User: The target is a bacterial NUDIX hydrolase.

Target sequence: MKDWENSSVHFNFRVAGVAISRGRLLVHRNEKETNWSLPGGRIQPLEFSSDALVREMSEELGAVVTVERTLWVMENLFGYEEGKQVHEICFYYLMKLADDDPLHANDGHFDGDEAGERLIFFWLPLSELATAPFNPDMLKQRLLNIPDGVEVIVANDLK

Starting minibinder: MEPFIDLDLDPDSATREELVELVRRVLSVPGNNDGVSFVRRESLKEAAAVYGPEAVREAWARV

Structure prediction before any mutation:
């Protein structure tokens, strides 16, 4: 950034969840996107991040999840247009569907909803993740080797 | 909270074609990283709140 006085910076506080079932990772995208990502959303003011994840899963998929533990906290700096930048913190949680949830048995794509738009959900086999169109790319290796503790990740994508 | 992408159309007079162009602008934001993907999705939600979810869904279908 050559002149910060002529730019805008957004702060963004969000959450995403990692659910694994039968060797498959729960991912989603909308109809216009090409890459899968972890489900989640923005944390509302005065809302704990784990509560936000439970709410988002209910809103987007009608799913009831429990939050098991924190996996990662990612601090990311990125731009999306000339002069537009984001400073983001995202909490990543391990989450589980109840053992008897019928969603475990879904094959292929299945539907969710985000603000009246169709969301496409999919159980992406972990064996395919390394070559899958998935964001953020840097989490692929971590998703294949889920840590026992919490890792803080910093990324600067402003360059 | 300020929108990521300017929502400069008048919600009382925006035409269908204007909303299609707005949605096209949102979808044309480049980048494959997770943050930019979130910016695109959140901008659609912000647009739906301002212009109505039905109108944005119709615009979405035409892009």
């Amino acid at each position: 950034m050559k002149d910060w006085e002529n730019s805008s910076v957004h702060f963004n506080f969000r959450v995403a969840g990692v659910a694994i079932s039968r060797g498959r990772l729960l991912v989603h995208r909308n109809e216009k996107e090409t890459n899968w990502s972890l489900p989640g959303g923005r944390i509302q003011p005065l809302e704990f991040s784990s509560d936000a994840l439970v709410r988002e899963m209910s809103e987007e998929l009608g799913a009831v999840v429990t939050v098991e533990r924190t996996l990662w906290v990612m601090e990311n700096l990125f731009g999306y247009e000339e002069g537009k930048q984001v400073h983001e913190i995202c909490f990543y949680y391990l989450m589980k569907l109840a053992d008897d949830d019928p969603l475990h048995a879904n094959d292929g794509h299945f539907d969710g909803d985000e603000a009246g738009e169709r969301l496409i959900f999919f159980w992406l086999p972990l064996s395919e993740l390394a070559t899958a169109p998935f964001n953020p790319d840097m989490l692929k290796q971590r998703l294949l080797n889920i840590p026992d503790g919490v890792e803080v990740i910093v990324a600067n994508d402003l360059k | 909270m300020e929108p990521f992408i300017d929502l400069d159309l008048d919600p009382d007079s925006a035409t269908r074609e204007e909303l299609v162009e707005l949605v096209r602008r949102v979808l044309s934001v480049p980048g494959n990283n997770d943050g930019v993907s979130f910016v695109r999705r959140e901008s659609l939600k912000e647009a739906a709140a301002v212009y109505g979810p039905e109108a944005v869904r119709e615009a979405w279908a035409r892009v």

Reply: All structures and binding effects discussed here are computed, not measured.

User: Identify the impact of R41I on the binding strength of this binder.

Reply: Predicted binding strength decreases. The binder's Arg41, in helix 2, forms a salt bridge with the target's Glu33, which isoleucine cannot do. That loss may be why the mutant has no reliable docked structure. The starting design remains the parent sequence, meaning the best so far.

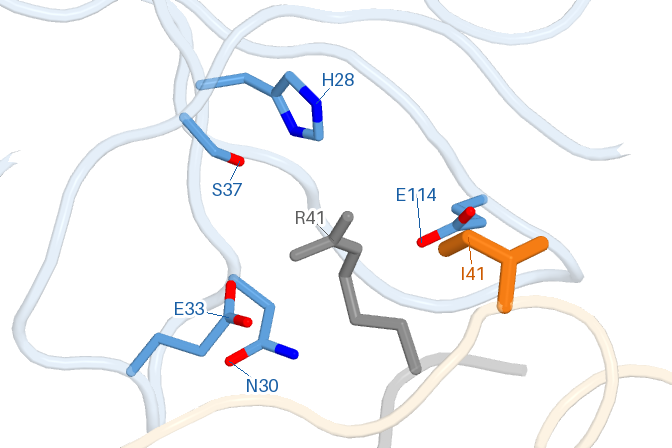
R41I overlaid on the parent's pose near target His28 and Glu33, with the old side chain gray, the new one orange and target residues blue. Each close-up shows one of several predicted models, with close polar atoms joined by dashes; the description keeps to bonds found in a majority of the models.

User: Good or bad for binding: F4S?

Reply: Bad, by prediction. The binder's loop residue Phe4 lies against target His10, Arg42 and Tyr80, and its backbone hydrogen-bonds to Tyr80. Small, polar serine probably cannot fill that space, and the mutant's placement becomes uncertain.

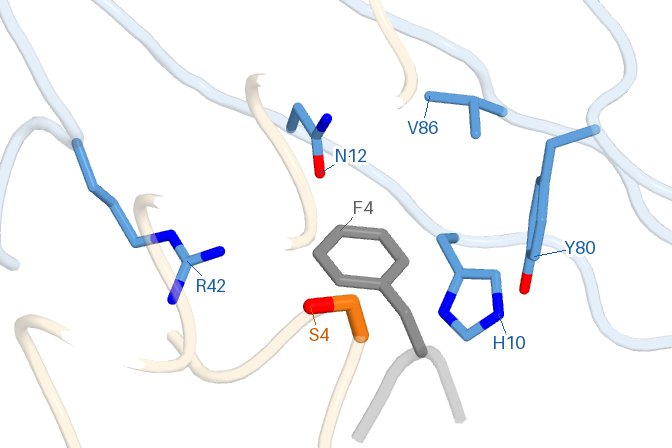
F4S beside target His10, Arg42 and Tyr80.

User: Is the R41Y+R57F mutant going to bind the target worse?

Reply: Yes, it is predicted to bind worse, with no dependable pose. The binder gives up Arg41's salt bridge to target Glu33 and, in helix 3, Arg57's hydrogen bond to the target's Gly116 backbone. Both replacements are uncharged rings facing acidic loops, and either could be responsible.

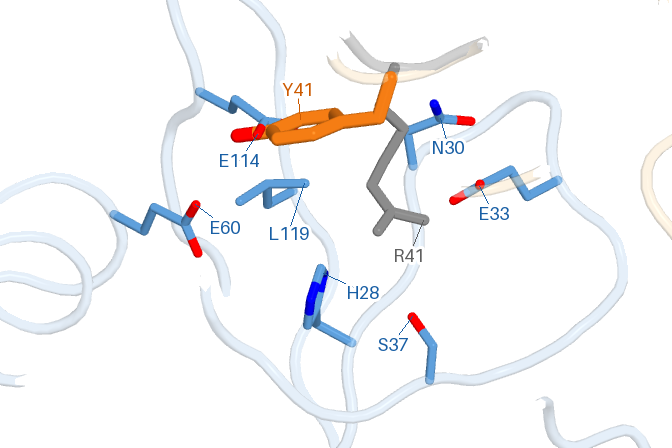
R41Y overlaid near target His28, Glu33 and Glu114.

User: Explain what W60Y does to the binding of the binder.

Reply: It greatly enhances predicted binding. In binder helix 3, Trp60 rests on target Asn30, Lys32 and Glu117. Tyr60 keeps those contacts, reaches target Arg118 and hydrogen-bonds to Asn30. A smaller ring with a hydroxyl seems to suit this polar site. Elsewhere, binder Arg40 gains a salt bridge to target Glu33 and binder Leu44 meets target Glu117, though some other packing is lost. W60Y enters the parent sequence.

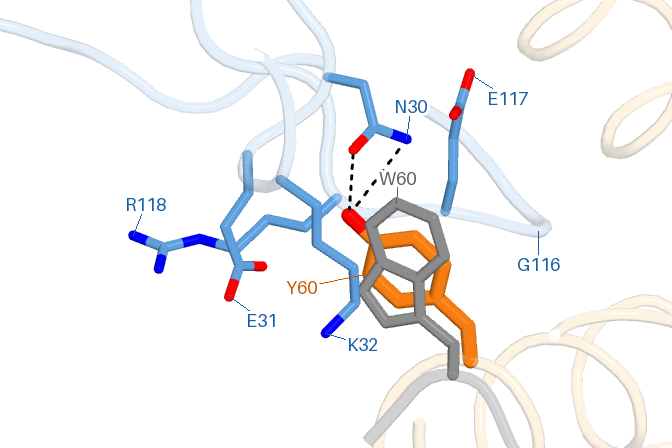
W60Y among target Asn30, Lys32, Glu117 and Arg118.

User: Identify the impact of L44F on binding strength.

Reply: Predicted binding strength decreases sharply. Leu44, in binder helix 2, sits against target Glu117. The bulkier phenylalanine may not fit in this particular sequence, but without a trustworthy structure the cause is unclear.

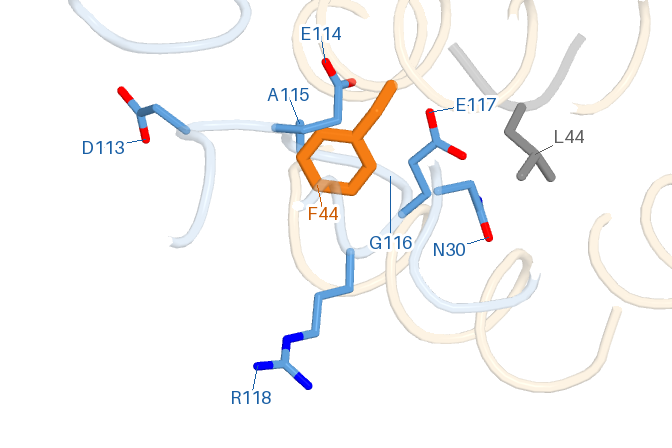
L44F overlaid near target Gly116 and Glu117.

User: Good or bad for binding: N32D+L44N?

Reply: Very bad in the prediction, which finds no convincing pose. The binder's loop residue Asn32 hydrogen-bonds to target Asn35 and, through its backbone, to Asn135. Aspartate removes a side-chain donor and adds charge, while Asn44 replaces the binder's nonpolar contact with target Glu117. Their effects cannot be separated.

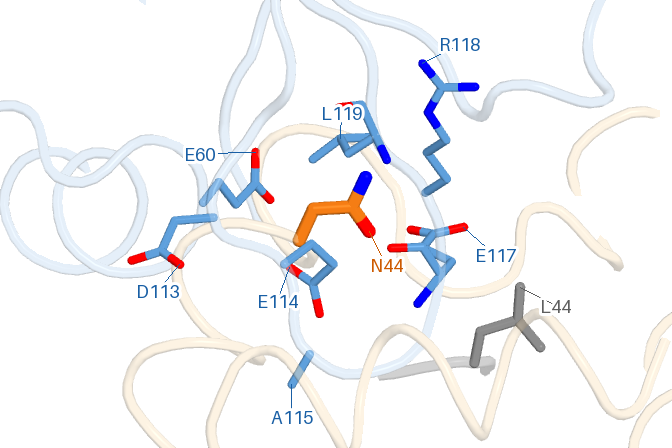
L44N overlaid near target Glu114, Ala115 and Glu117.

User: Is the V29M+A61D mutant going to bind the target worse?

Reply: No, it is predicted to bind better. Binder Met29, in a loop, touches target Tyr80 and Glu81 just as valine does. In helix 3, Ala61 has no lasting target contact, and Asp61 lands near the like-charged target Glu31. These contacts do not explain the gain, although binder Val36 also picks up target Phe78. Both mutations join the parent sequence.

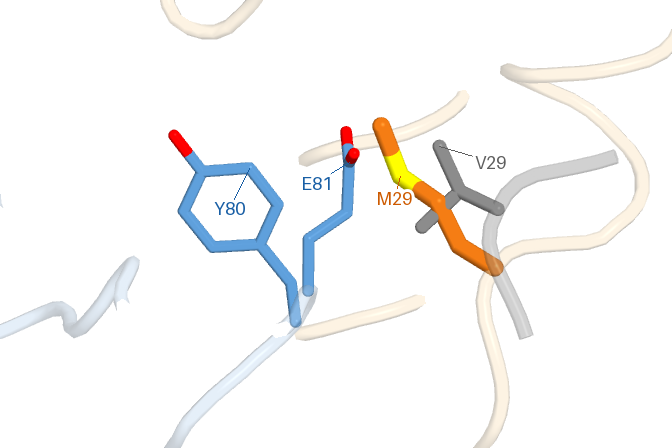
V29M beside target Tyr80 and Glu81.

User: Explain what L27R+M29I does to binding.

Reply: It severely impairs predicted binding and leaves the docking unresolved. Leu27, in binder helix 1, leans on target Lys32, so arginine there may be repelled. Branched Ile29 may also fit target Tyr80 and Glu81 differently from flexible methionine. Neither mutation can be singled out.

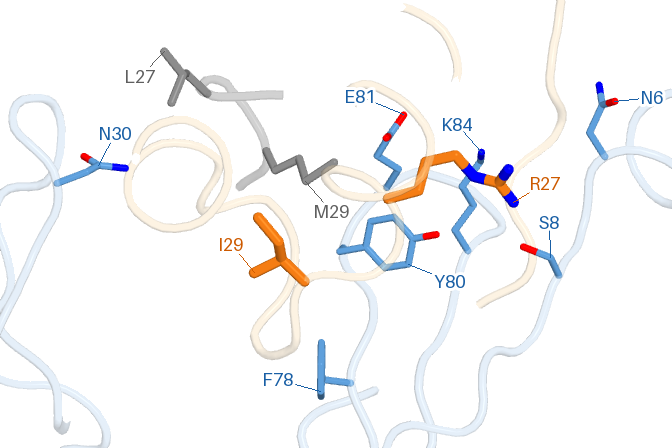
L27R+M29I overlaid near target Asn30, Tyr80 and Glu81.

User: Identify the impact of S37Y on binding strength.

Reply: Predicted binding strength drops steeply. Ser37, in binder helix 2, hydrogen-bonds to target Glu33. Tyrosine carries its hydroxyl much farther out, so it plausibly breaks that bond and crowds the site, though no firm pose confirms this.

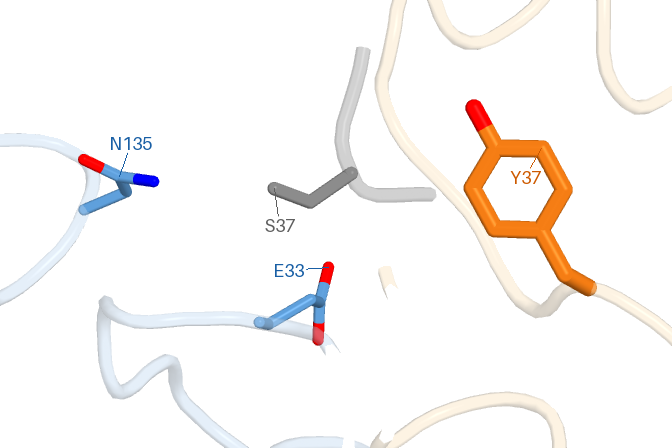
S37Y overlaid near target Glu33 and Asn135.

User: Good or bad for binding: N33T+V63Q?

Reply: Very bad, as modelled, with no settled binding position. The binder's loop residue Asn33 only grazes target Phe78, Asn135 and Asp157, and its terminal Val63 just brushes target Lys32. Such light contacts do not account for the loss.

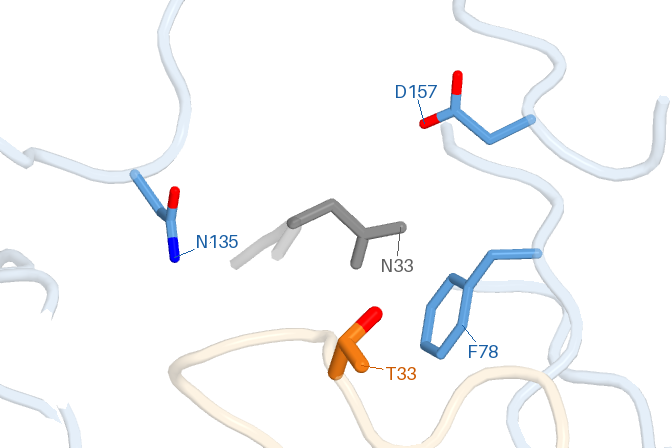
N33T overlaid near target Phe78, Asn135 and Asp157.

User: Is the P30R mutant going to bind the target worse?

Reply: Yes, far worse by prediction, and its placement is unreliable. Binder Pro30 has only a glancing contact with target Tyr80. Proline restricts the backbone, so it may matter more for shaping the loop before helix 2.

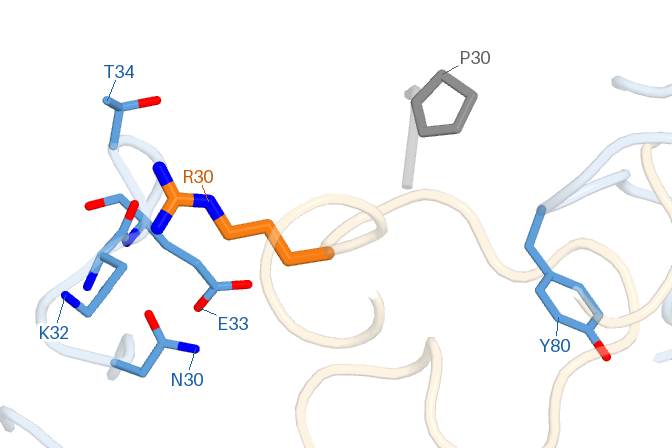
P30R overlaid near target Lys32, Glu33 and Tyr80.

User: Explain what V39I+L44F does to binding.

Reply: It enhances predicted binding. In binder helix 2, Ile39 keeps valine's contacts with target Phe78 and Tyr80, offering those rings more nonpolar surface. Phe44 covers target Gly116 as well as Glu117, and binder Glu42 gains a salt bridge to target Arg42, while a few other contacts lapse. L44F alone fares badly in the earlier parent, so its effect apparently depends on Ile39, Met29 or Asp61 in the binder. Both mutations enter the parent sequence.

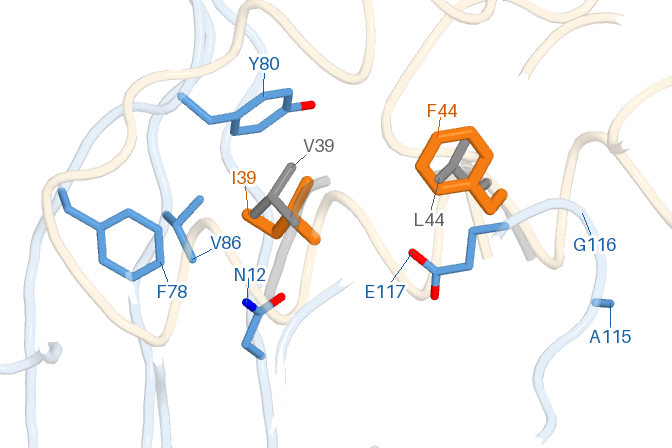
V39I+L44F beside target Phe78, Tyr80, Gly116 and Glu117.

User: Identify the impact of F44W+K45R on binding strength.

Reply: Predicted binding strength falls greatly, and no clear pose emerges. Tryptophan may be too large for binder Phe44's place on target Gly116 and Glu117. Arginine keeps the charge of binder Lys45 but could alter the geometry of its salt bridge to target Glu114.

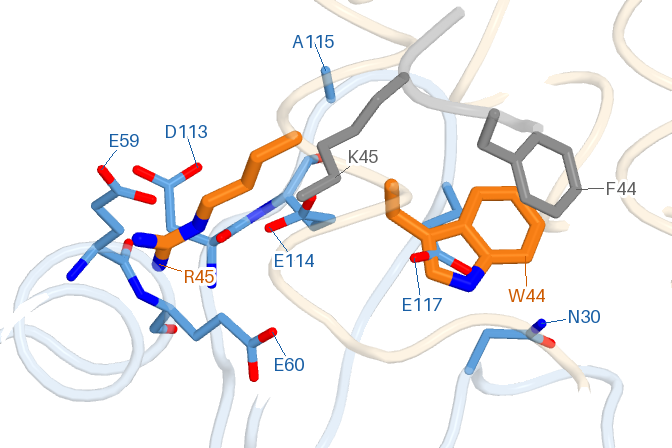
F44W+K45R overlaid near target Glu114, Ala115 and Glu117.

User: Good or bad for binding: R25S+D61P?

Reply: Very bad, computationally, with the docking left in doubt. In the current parent sequence, Arg25 in helix 1 pairs with target Glu81, and Asp61 pairs with target Arg118. The mutant removes the binder's charge from both salt bridges, and proline may also distort helix 3.

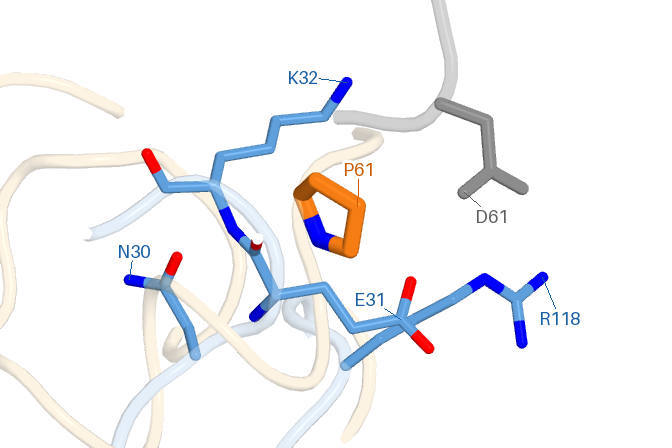
D61P overlaid near target Glu31, Lys32 and Arg118.

User: Is the R40F+R41I mutant going to bind the target worse?

Reply: Yes, it is expected to bind much worse and lacks a credible pose. Binder Arg40 forms a salt bridge with target Glu33, and binder Arg41 now hydrogen-bonds to target His28. Nonpolar replacements can do neither, consistent with the earlier losses at position 41.

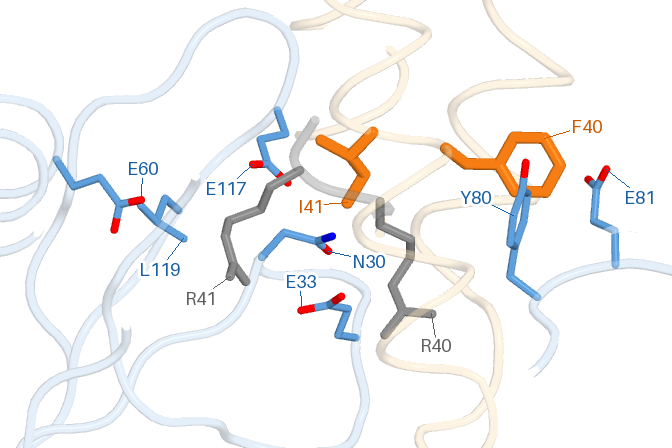
R40F+R41I overlaid near target Asn30, Glu33 and Glu117.

User: Explain what F4L+I39V does to binding.

Reply: It strongly impairs predicted binding, although the mutant still docks. Binder Leu4 keeps target His10 and the backbone bond to Tyr80, and touches Arg42, but loses Phe4's packing on Asn12 and Tyr80. Binder Val39 still meets target Phe78 and Tyr80, while binder Glu42 loses its salt bridge to target Arg42. Two smaller side chains probably loosen the fit around the target's Tyr80, but their shares are unknown.

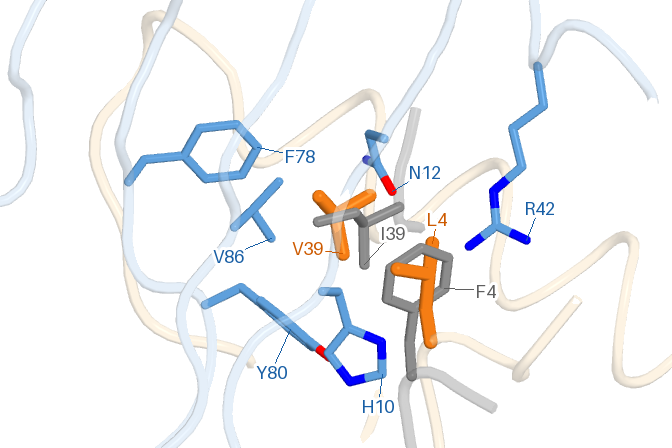
F4L+I39V beside target His10, Asn12, Phe78 and Tyr80.

User: Identify the impact of F44T+Y60S on binding strength.

Reply: Predicted binding strength decreases greatly, with no well-defined complex. Binder Phe44 covers target Gly116 and Glu117. Binder Tyr60 contacts target Asn30, Lys32, Glu117 and Arg118, with hydrogen bonds to Asn30 and the backbone of Glu31 and Lys32. Threonine and serine are probably too short to span these sites.

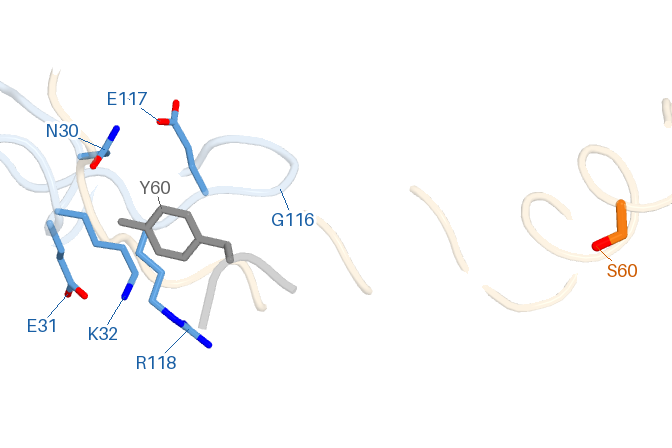
Y60S overlaid among target Asn30, Lys32, Glu117 and Arg118.

User: Which design is best overall?

Reply: The one carrying V29M+V39I+L44F+W60Y+A61D, which has a confidently modelled interface and is predicted to bind far better than the start.

Final sequence: MEPFIDLDLDPDSATREELVELVRRVLSMPGNNDGVSFIRRESFKEAAAVYGPEAVREAYDRV

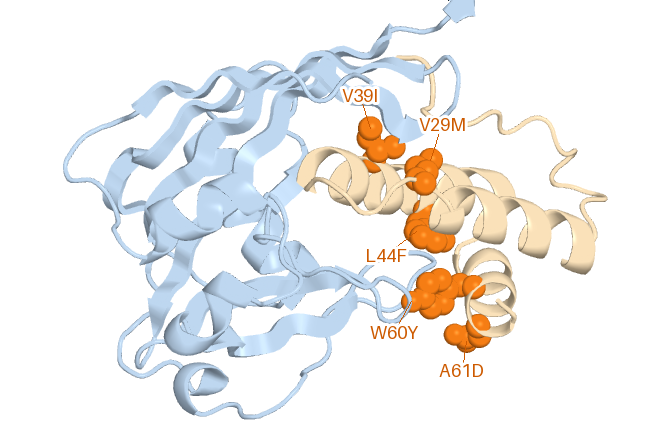
The final complex, with the target pale blue, the binder pale orange and side chains that differ from the start as orange spheres.

User: What does this target want from a binder?

Reply: The predictions favor well-filled nonpolar contacts around the target's Phe78 and Tyr80, supplied by binder Phe4, Met29, Val36 and Ile39. On the target's Asn30 and Gly116 to Arg118, they favor binder Tyr60, whose ring combines packing with hydrogen bonding and gives the clearest single gain. Binder Phe44 suits the same region, but only in a compatible sequence.

Around these, the predictions favor complementary polar groups. Binder Arg25, Arg40 and Lys45 pair with target Glu81, Glu33 and Glu114, and binder Arg41 bonds to target His28. Binder Asp34, Glu42 and Asp61 pair with target Arg14, Arg42 and Arg118. Binder Phe38 also rests on target Asn12, Arg14, Gly41 and Arg42, though it and Asp34, Val36 and Glu42 are untested by mutation.

The predictions disfavor shrinking binder Phe4, putting uncharged, bulky residues in place of Arg41, enlarging Ser37 to tyrosine and replacing Pro30 with arginine. Paired mutants also caution, less specifically, against removing salt bridges or trimming the rings at binder positions 44 and 60.